User: A tyrosine on a helix, with a proline right after it, stands out at this site on TsaE, a tRNA threonylcarbamoyladenosine biosynthesis protein from a Flavobacteriales bacterium. How does the minibinder meet it?

Target: MTRTFEATSLDELKAVARFVIENQDLSNLILLDGEMGTGKTTLVKTIMAMKGVHEVSSPTFAIVNRYDSDDGAFFHFDLYRIEEMEELYDIGFEEYLESGSPCLIEWPQILYPTLDQPFIKIAIEMIDERRIFTISLPEVN

Starting binder: SENGLTEKQKEELLEILTETHEEIERIENKLMNALRKLYKKSLRFGASKEVIDNVLGMITTLYKISLAVDREHAKTIVAIRR

Predicted starting complex, target first:
Amino acid sequence: MTRTFEATSLDELKAVARFVIENQDLSNLILLDGEMGTGKTTLVKTIMAMKGVHEVSSPTFAIVNRYDSDDGAFFHFDLYRIEEMEELYDIGFEEYLESGSPCLIEWPQILYPTLDQPFIKIAIEMIDERRIFTISLPEVN
Amino acid sequence: SENGLTEKQKEELLEILTETHEEIERIENKLMNALRKLYKKSLRFGASKEVIDNVLGMITTLYKISLAVDREHAKTIVAIRR
């Protein structure tokens, strides 16, 4: 199932974040595809704010941040600087996927060749100053 | 409107566009799963580095096509809404 949102304001972005949260039980793997400056981290901030977490930043250099909410841990990845899957295995990436906690992943390209589990895909585009979110949910079963 | 469409016509086109994009993604997922199977078998059979790299190249190419389709989909939405 695919759903498209246009969201320019923070209030409109909350509708996008709510949809992601409402469907997060379909997969703990949430992939954010978008060029720099399209709003990937802003969406993560909005999702986390709905979970009561207000100190959110992109972990470009740290690779992963942990956020502790009342609903449990969330893991926020930025894979922009990752060149080989071995770098991810070295930090225990598979353990994060198996933890039962949501993983919000920016720049997920390196995962695609070996990825064989369900995921939520969020494609973010800036077209004529309009921000378009296309959210694809995994097929049931 | 700027594009000459009524609001009802815009709604109908946006609905068809959504259904079309969903079908495109289903096809892309099928193709990607087939390529992952080819990759897995190639590794298991001990294929050459050249074969492995070419299969990874096919997977990477399909992923880039998927991103391009997502962008064109977004452009089409904006154009219809004008």

Expert: The tyrosine is the target's Y112, and the proline is P113. The binder sets two helices against this patch and the neighboring strands, with its own Y63 resting on Y112. All the structures and binding outcomes here come from computer models of the complex, not from measurements. Each mutant is compared with the parent, the best design up to that point.

User: Is L67Y, on the binder's second helix, predicted to strengthen or weaken binding?

Expert: It is predicted to weaken it. The parent's L67 lies against the target's D33, whereas the tyrosine mutant has no reliable placement on the target. A bulky, rigid ring may be awkward beside that acidic residue.

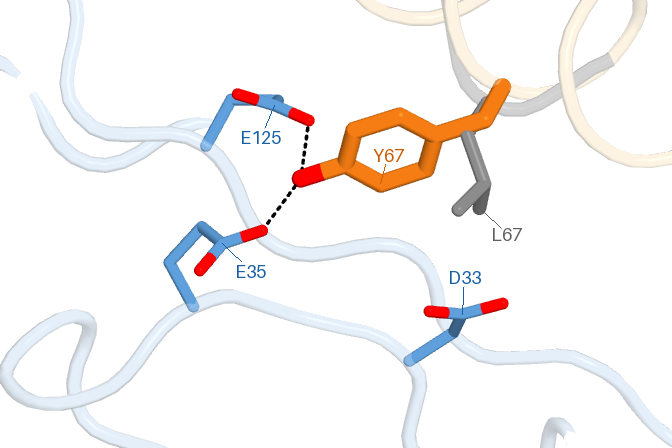
L67Y near the target's D33, E35 and E125, with the old side chain gray, the new one orange and target residues blue. The close-ups each come from a single predicted structure, whose polar contacts are dashed; the text counts only contacts that most of the models share.

User: Is E22V, on the first helix, a gain-of-affinity substitution?

Expert: No, it reduces predicted affinity. E22 rests on the target's M1 and T2 and hydrogen-bonds to the T2 backbone. Valine's side chain cannot make that bond, which may be why the model finds no convincing arrangement.

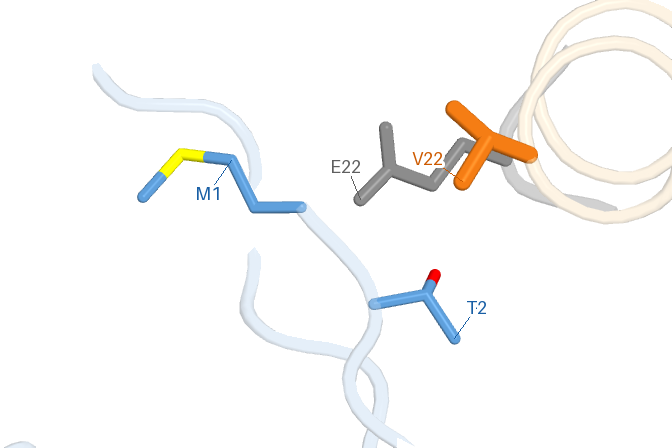
E22V beside the target's M1 and T2.

User: Is binding impaired by A74E, on the second helix?

Expert: Yes, it is predicted to be impaired. A74 nestles against the target's E125, I127 and I132. The mutant's position is uncertain, but glutamate would presumably crowd the isoleucines and bring a negative charge up to E125.

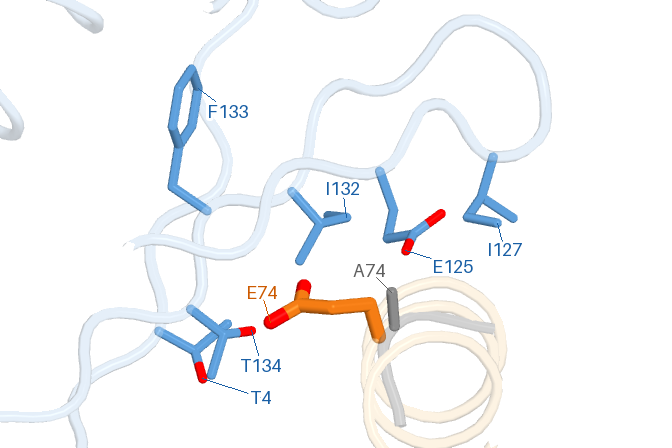
A74E laid onto the parent's pose, with target residues including E125, I127 and I132.

User: Assuming A74V were built, would it beat the parent?

Expert: Probably not; it is predicted to fall short, again without a dependable binding mode. Valine is uncharged and should suit the target's isoleucines chemically, so the likelier problem is room for its branched side chain. It also favors a helix less than alanine does.

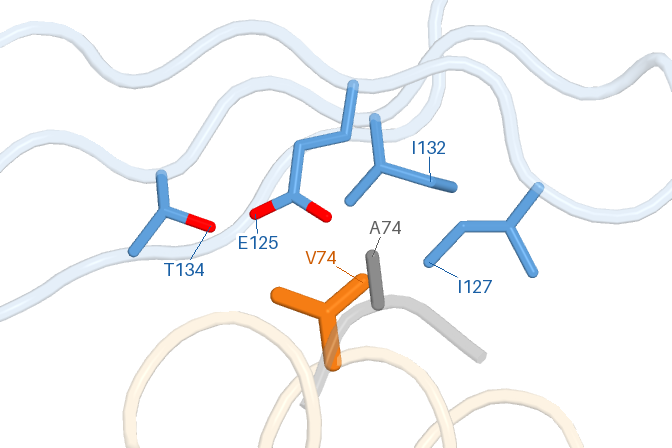
A74V among the target's E125, I127, I132 and T134.

User: Would L67R strengthen the binder's grip?

Expert: Yes, it greatly strengthens predicted binding, and this mutant becomes the parent. Arginine keeps leucine's contact with the target's D33 and adds a salt bridge to E125. A flexible chain with a positive tip seems to suit this acidic patch in a way that tyrosine does not.

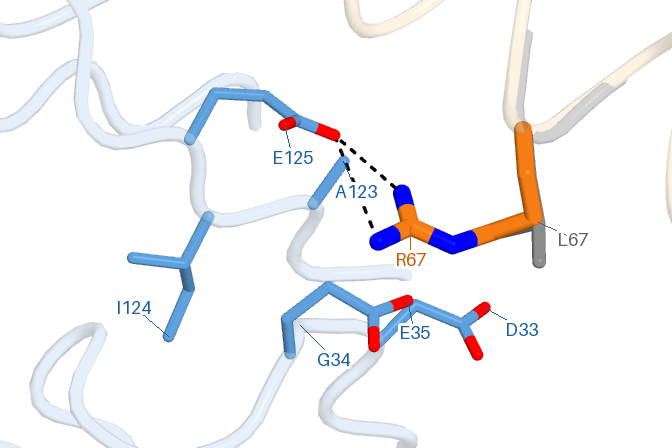
L67R with target residues including D33, E35 and E125.

User: Is E25R with R36P, both on the first helix, an improvement over the parent?

Expert: No, it is predicted to be a long step backward, and no trustworthy complex emerges. In the parent, E25 hydrogen-bonds to the target's T2 and S136 and pairs with K121. R36 bonds to the backbone of the target's Y112 and L115 and lies along P113 and L115. Arginine at 25 could repel K121, while proline at 36 cannot supply those bonds and may kink the helix. The blame cannot be divided between them.

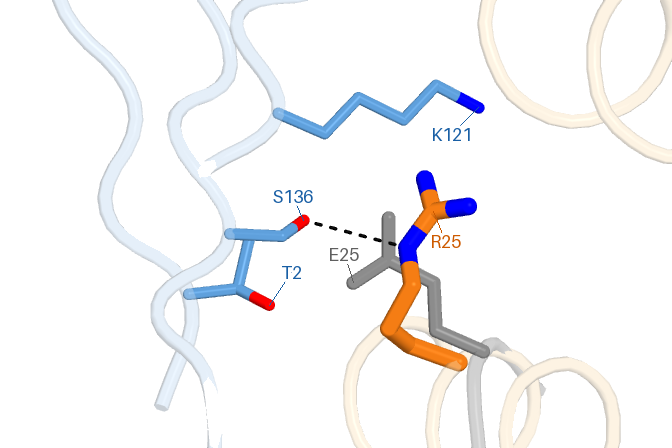
E25R near the target's T2, K121 and S136.

User: Is T60N, on the second helix, predicted to strengthen or weaken binding?

Expert: Neither; predicted binding stays about the same, and the parent stands. T60 has no lasting contact with the target, and asparagine only grazes its Q109. Trading small polar residues at the fringe appears to matter little.

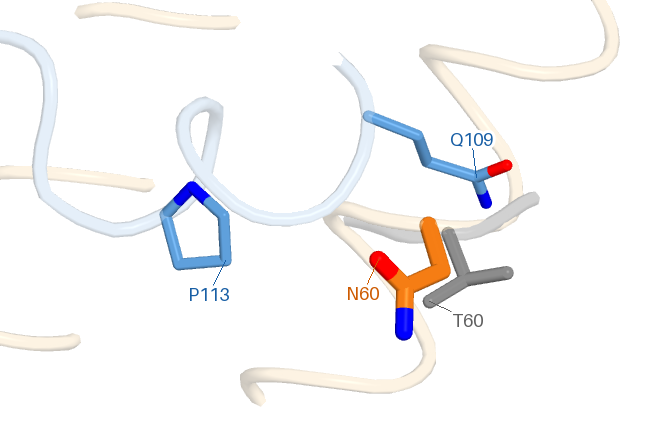
T60N near the target's Q109 and P113.

User: Is R67E a gain-of-affinity substitution?

Expert: No, it sharply reduces predicted affinity. R67 lies on the target's D33 and pairs with E125; with glutamate, the model cannot seat the binder with any certainty. Repulsion from both acids is the natural inference, and it fits the gain from arginine.

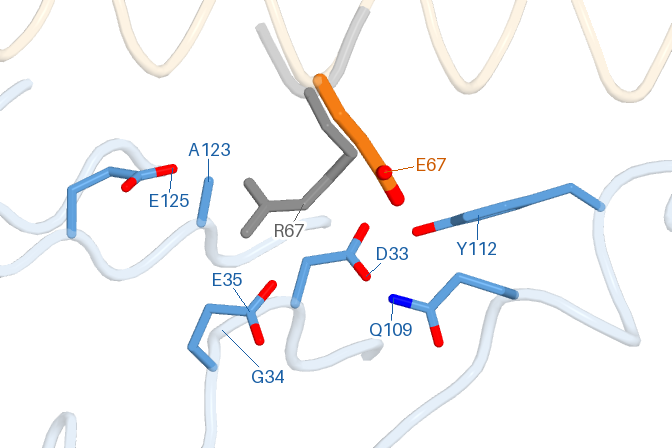
R67E with target residues including D33, E35 and E125.

User: Is binding impaired by E22N together with I77S, one edit on each helix?

Expert: Yes, severely, according to the prediction. N22 still hydrogen-bonds to the target's T2, but lacks glutamate's packing on M1 and T2. S77 gives up isoleucine's contact with the target's T4. Elsewhere, the binder's D70, H73 and R81 lose contacts with A123, T4 and E6, respectively, and new polar links from its Y63 and R67 do not compensate. Shorter side chains may loosen the hold on the target's first strand, though neither edit is isolated.

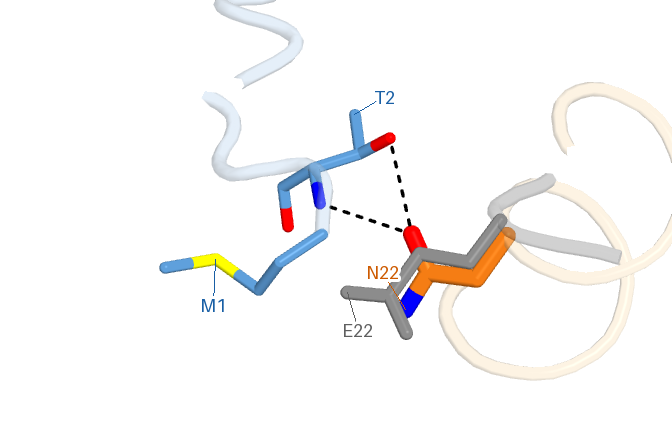
E22N beside the target's M1 and T2.

User: Assuming A74G were built, would it beat the parent?

Expert: Probably not; it is predicted to fall far short. Glycine loses alanine's packing on the target's E125 and only skims I127 and I132. The binder's H73 trades its hydrogen bond to T4 for simple contact, while its Y63 and R67 gain links to Q109 and D33. Glycine probably leaves a gap and makes the helix floppier. With larger residues also losing, alanine looks like the size that fits.

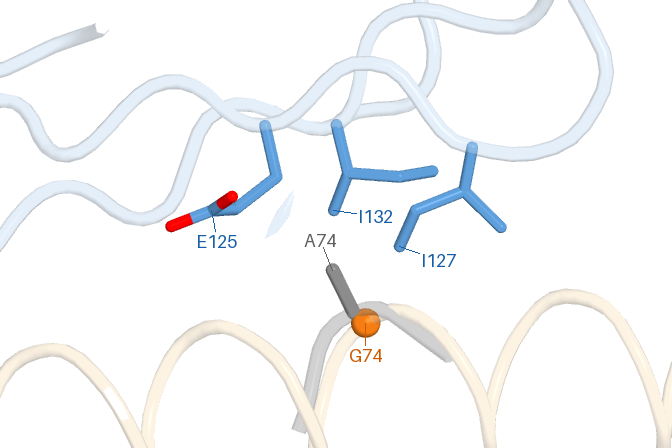
G74, from the A74G edit, facing the target's E125, I127 and I132.

User: Would V78L with R81M, near the end of the second helix, strengthen the grip?

Expert: No, the predicted grip is much weaker, and the mutant has no well-defined position. In the parent, V78 fits against the target's I127, R130 and I132, and R81 forms a salt bridge with E6. Leucine may be too long for that spot, and methionine has no charge to offer. Either or both could be responsible.

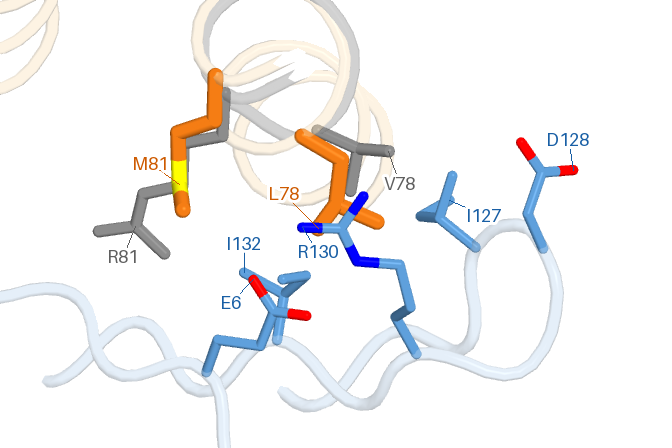
V78L and R81M laid onto the parent's pose, near the target's E6, I127, D128, R130 and I132.

User: Is R81L alone an improvement over the parent?

Expert: No, it is a predicted step backward. Leucine leans on the target's R130, but the salt bridge to E6 is gone, and a new one from the binder's R67 to D33 does not make up for it. This suggests that charge matters at 81, which could also explain part of the loss with methionine.

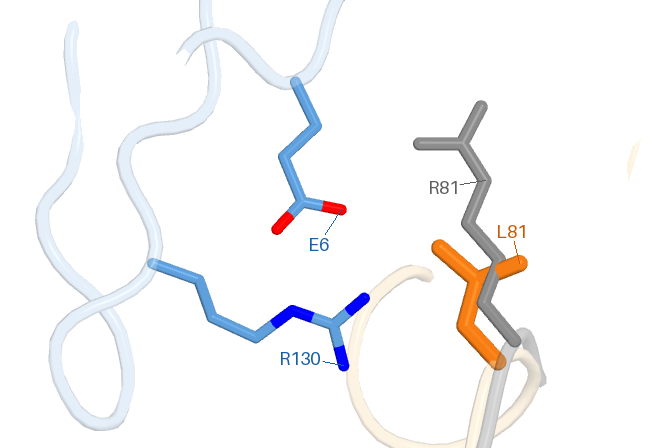
R81L with the target's E6 and R130.

User: Is R36F predicted to strengthen or weaken binding?

Expert: It is predicted to weaken it greatly, leaving no credible bound arrangement. A ring might cover the target's P113 and L115, but it cannot replace arginine's hydrogen bonds to the backbone of Y112 and L115. Proline lacks that ability too, so those bonds probably help anchor this end.

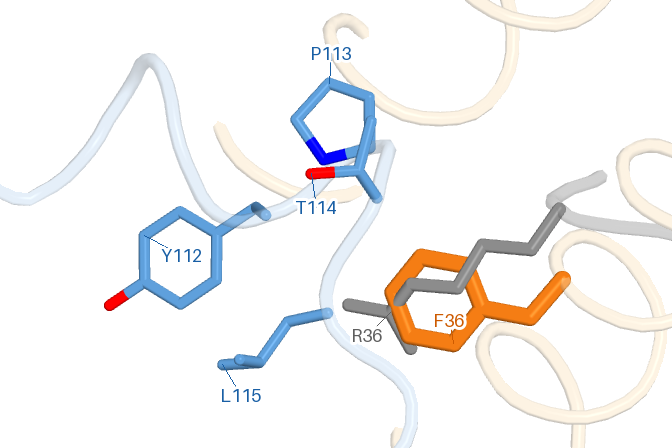
R36F beside the target's Y112, P113, T114 and L115.

User: Is I77L a gain-of-affinity substitution?

Expert: No, predicted affinity is essentially unchanged, so the parent keeps I77. Leucine covers the target's T4 as isoleucine does, and an added bond from the binder's R67 to the D33 backbone brings no clear benefit. Nonpolar bulk seems to count for more here than exact branching.

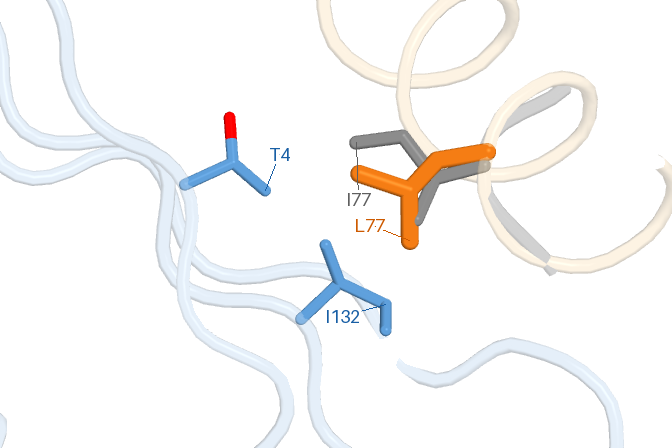
I77L near the target's T4 and I132.

User: Is binding impaired by H21Y, on the first helix?

Expert: Not at all; predicted binding is enhanced, and this mutant becomes the parent. Histidine hardly reaches the target's T2 and T134, whereas tyrosine settles against both. The larger ring plausibly fills space over these threonines, outweighing the loss of the hydrogen bond from the binder's H73 to T4.

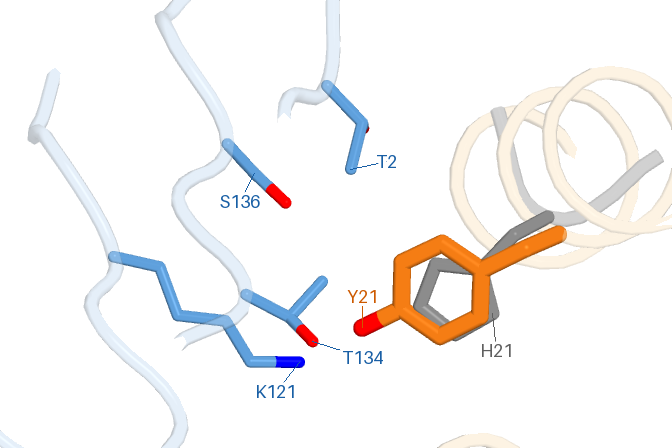
H21Y with the target's T2, K121, T134 and S136.

User: Assuming E25Q with E28I, both on the first helix, were built, would it beat the parent?

Expert: Most likely, yes; it is predicted to bind better, and both edits are kept. Q25 gives up glutamate's bonds to the target's T2 and S136 and its salt bridge to K121, which it now just brushes. Position 28 makes no consistent contact before or after. The binder's E22 and H73 gain hydrogen bonds to the M1 backbone and T134, while its D70 sits close to the similarly charged E125. These contacts do not clearly explain the gain, and neither edit can be credited alone.

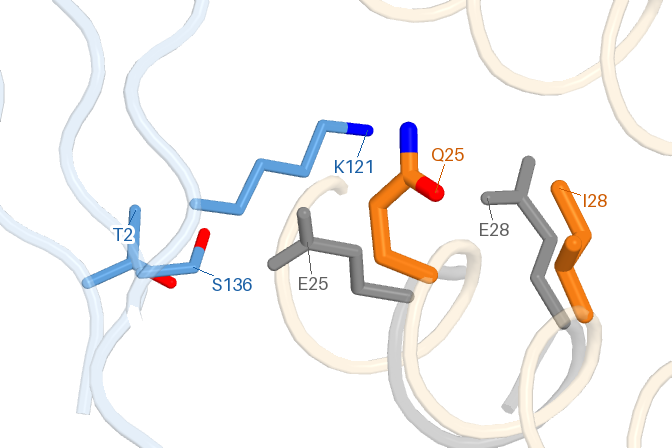
E25Q and E28I, with the target's T2, K121 and S136.

User: Which design comes out best overall?

Expert: The one carrying H21Y, E25Q, E28I and L67R. It is predicted to bind far better than the start, with a confidently modeled interface.

Final binder: SENGLTEKQKEELLEILTETYEEIQRIINKLMNALRKLYKKSLRFGASKEVIDNVLGMITTLYKISRAVDREHAKTIVAIRR

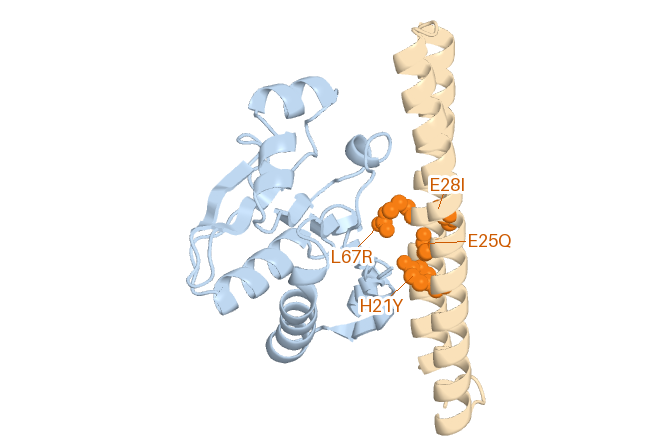
The final complex, with the target pale blue, the binder pale orange and the side chains that differ from the start as orange spheres.

User: What does this target want from a binder?

Expert: The predictions favor positive side chains facing its acids: the binder's R67 at D33 and E125, and its R81 at E6. They favor arginine at 36, bonding to the target's backbone around Y112 and L115, and alanine at 74, against I127 and I132. Along the target's first strand, they favor tyrosine at 21, glutamate at 22, and isoleucine or leucine at 77. Position 60 accepts threonine or asparagine, and the salt bridge from 25 appears dispensable, at least alongside E28I.

The modeled interface also rests on the binder's Y39, L56, I59 and Y63 around the target's Y112 and P113, its V78 on the isoleucines, and salt bridges from its D70, R71 and R82, though none of these is changed on its own.

The predictions argue against glutamate or tyrosine at 67, anything larger or smaller than alanine at 74, and nonpolar replacements for the binder's E22, R36 or R81.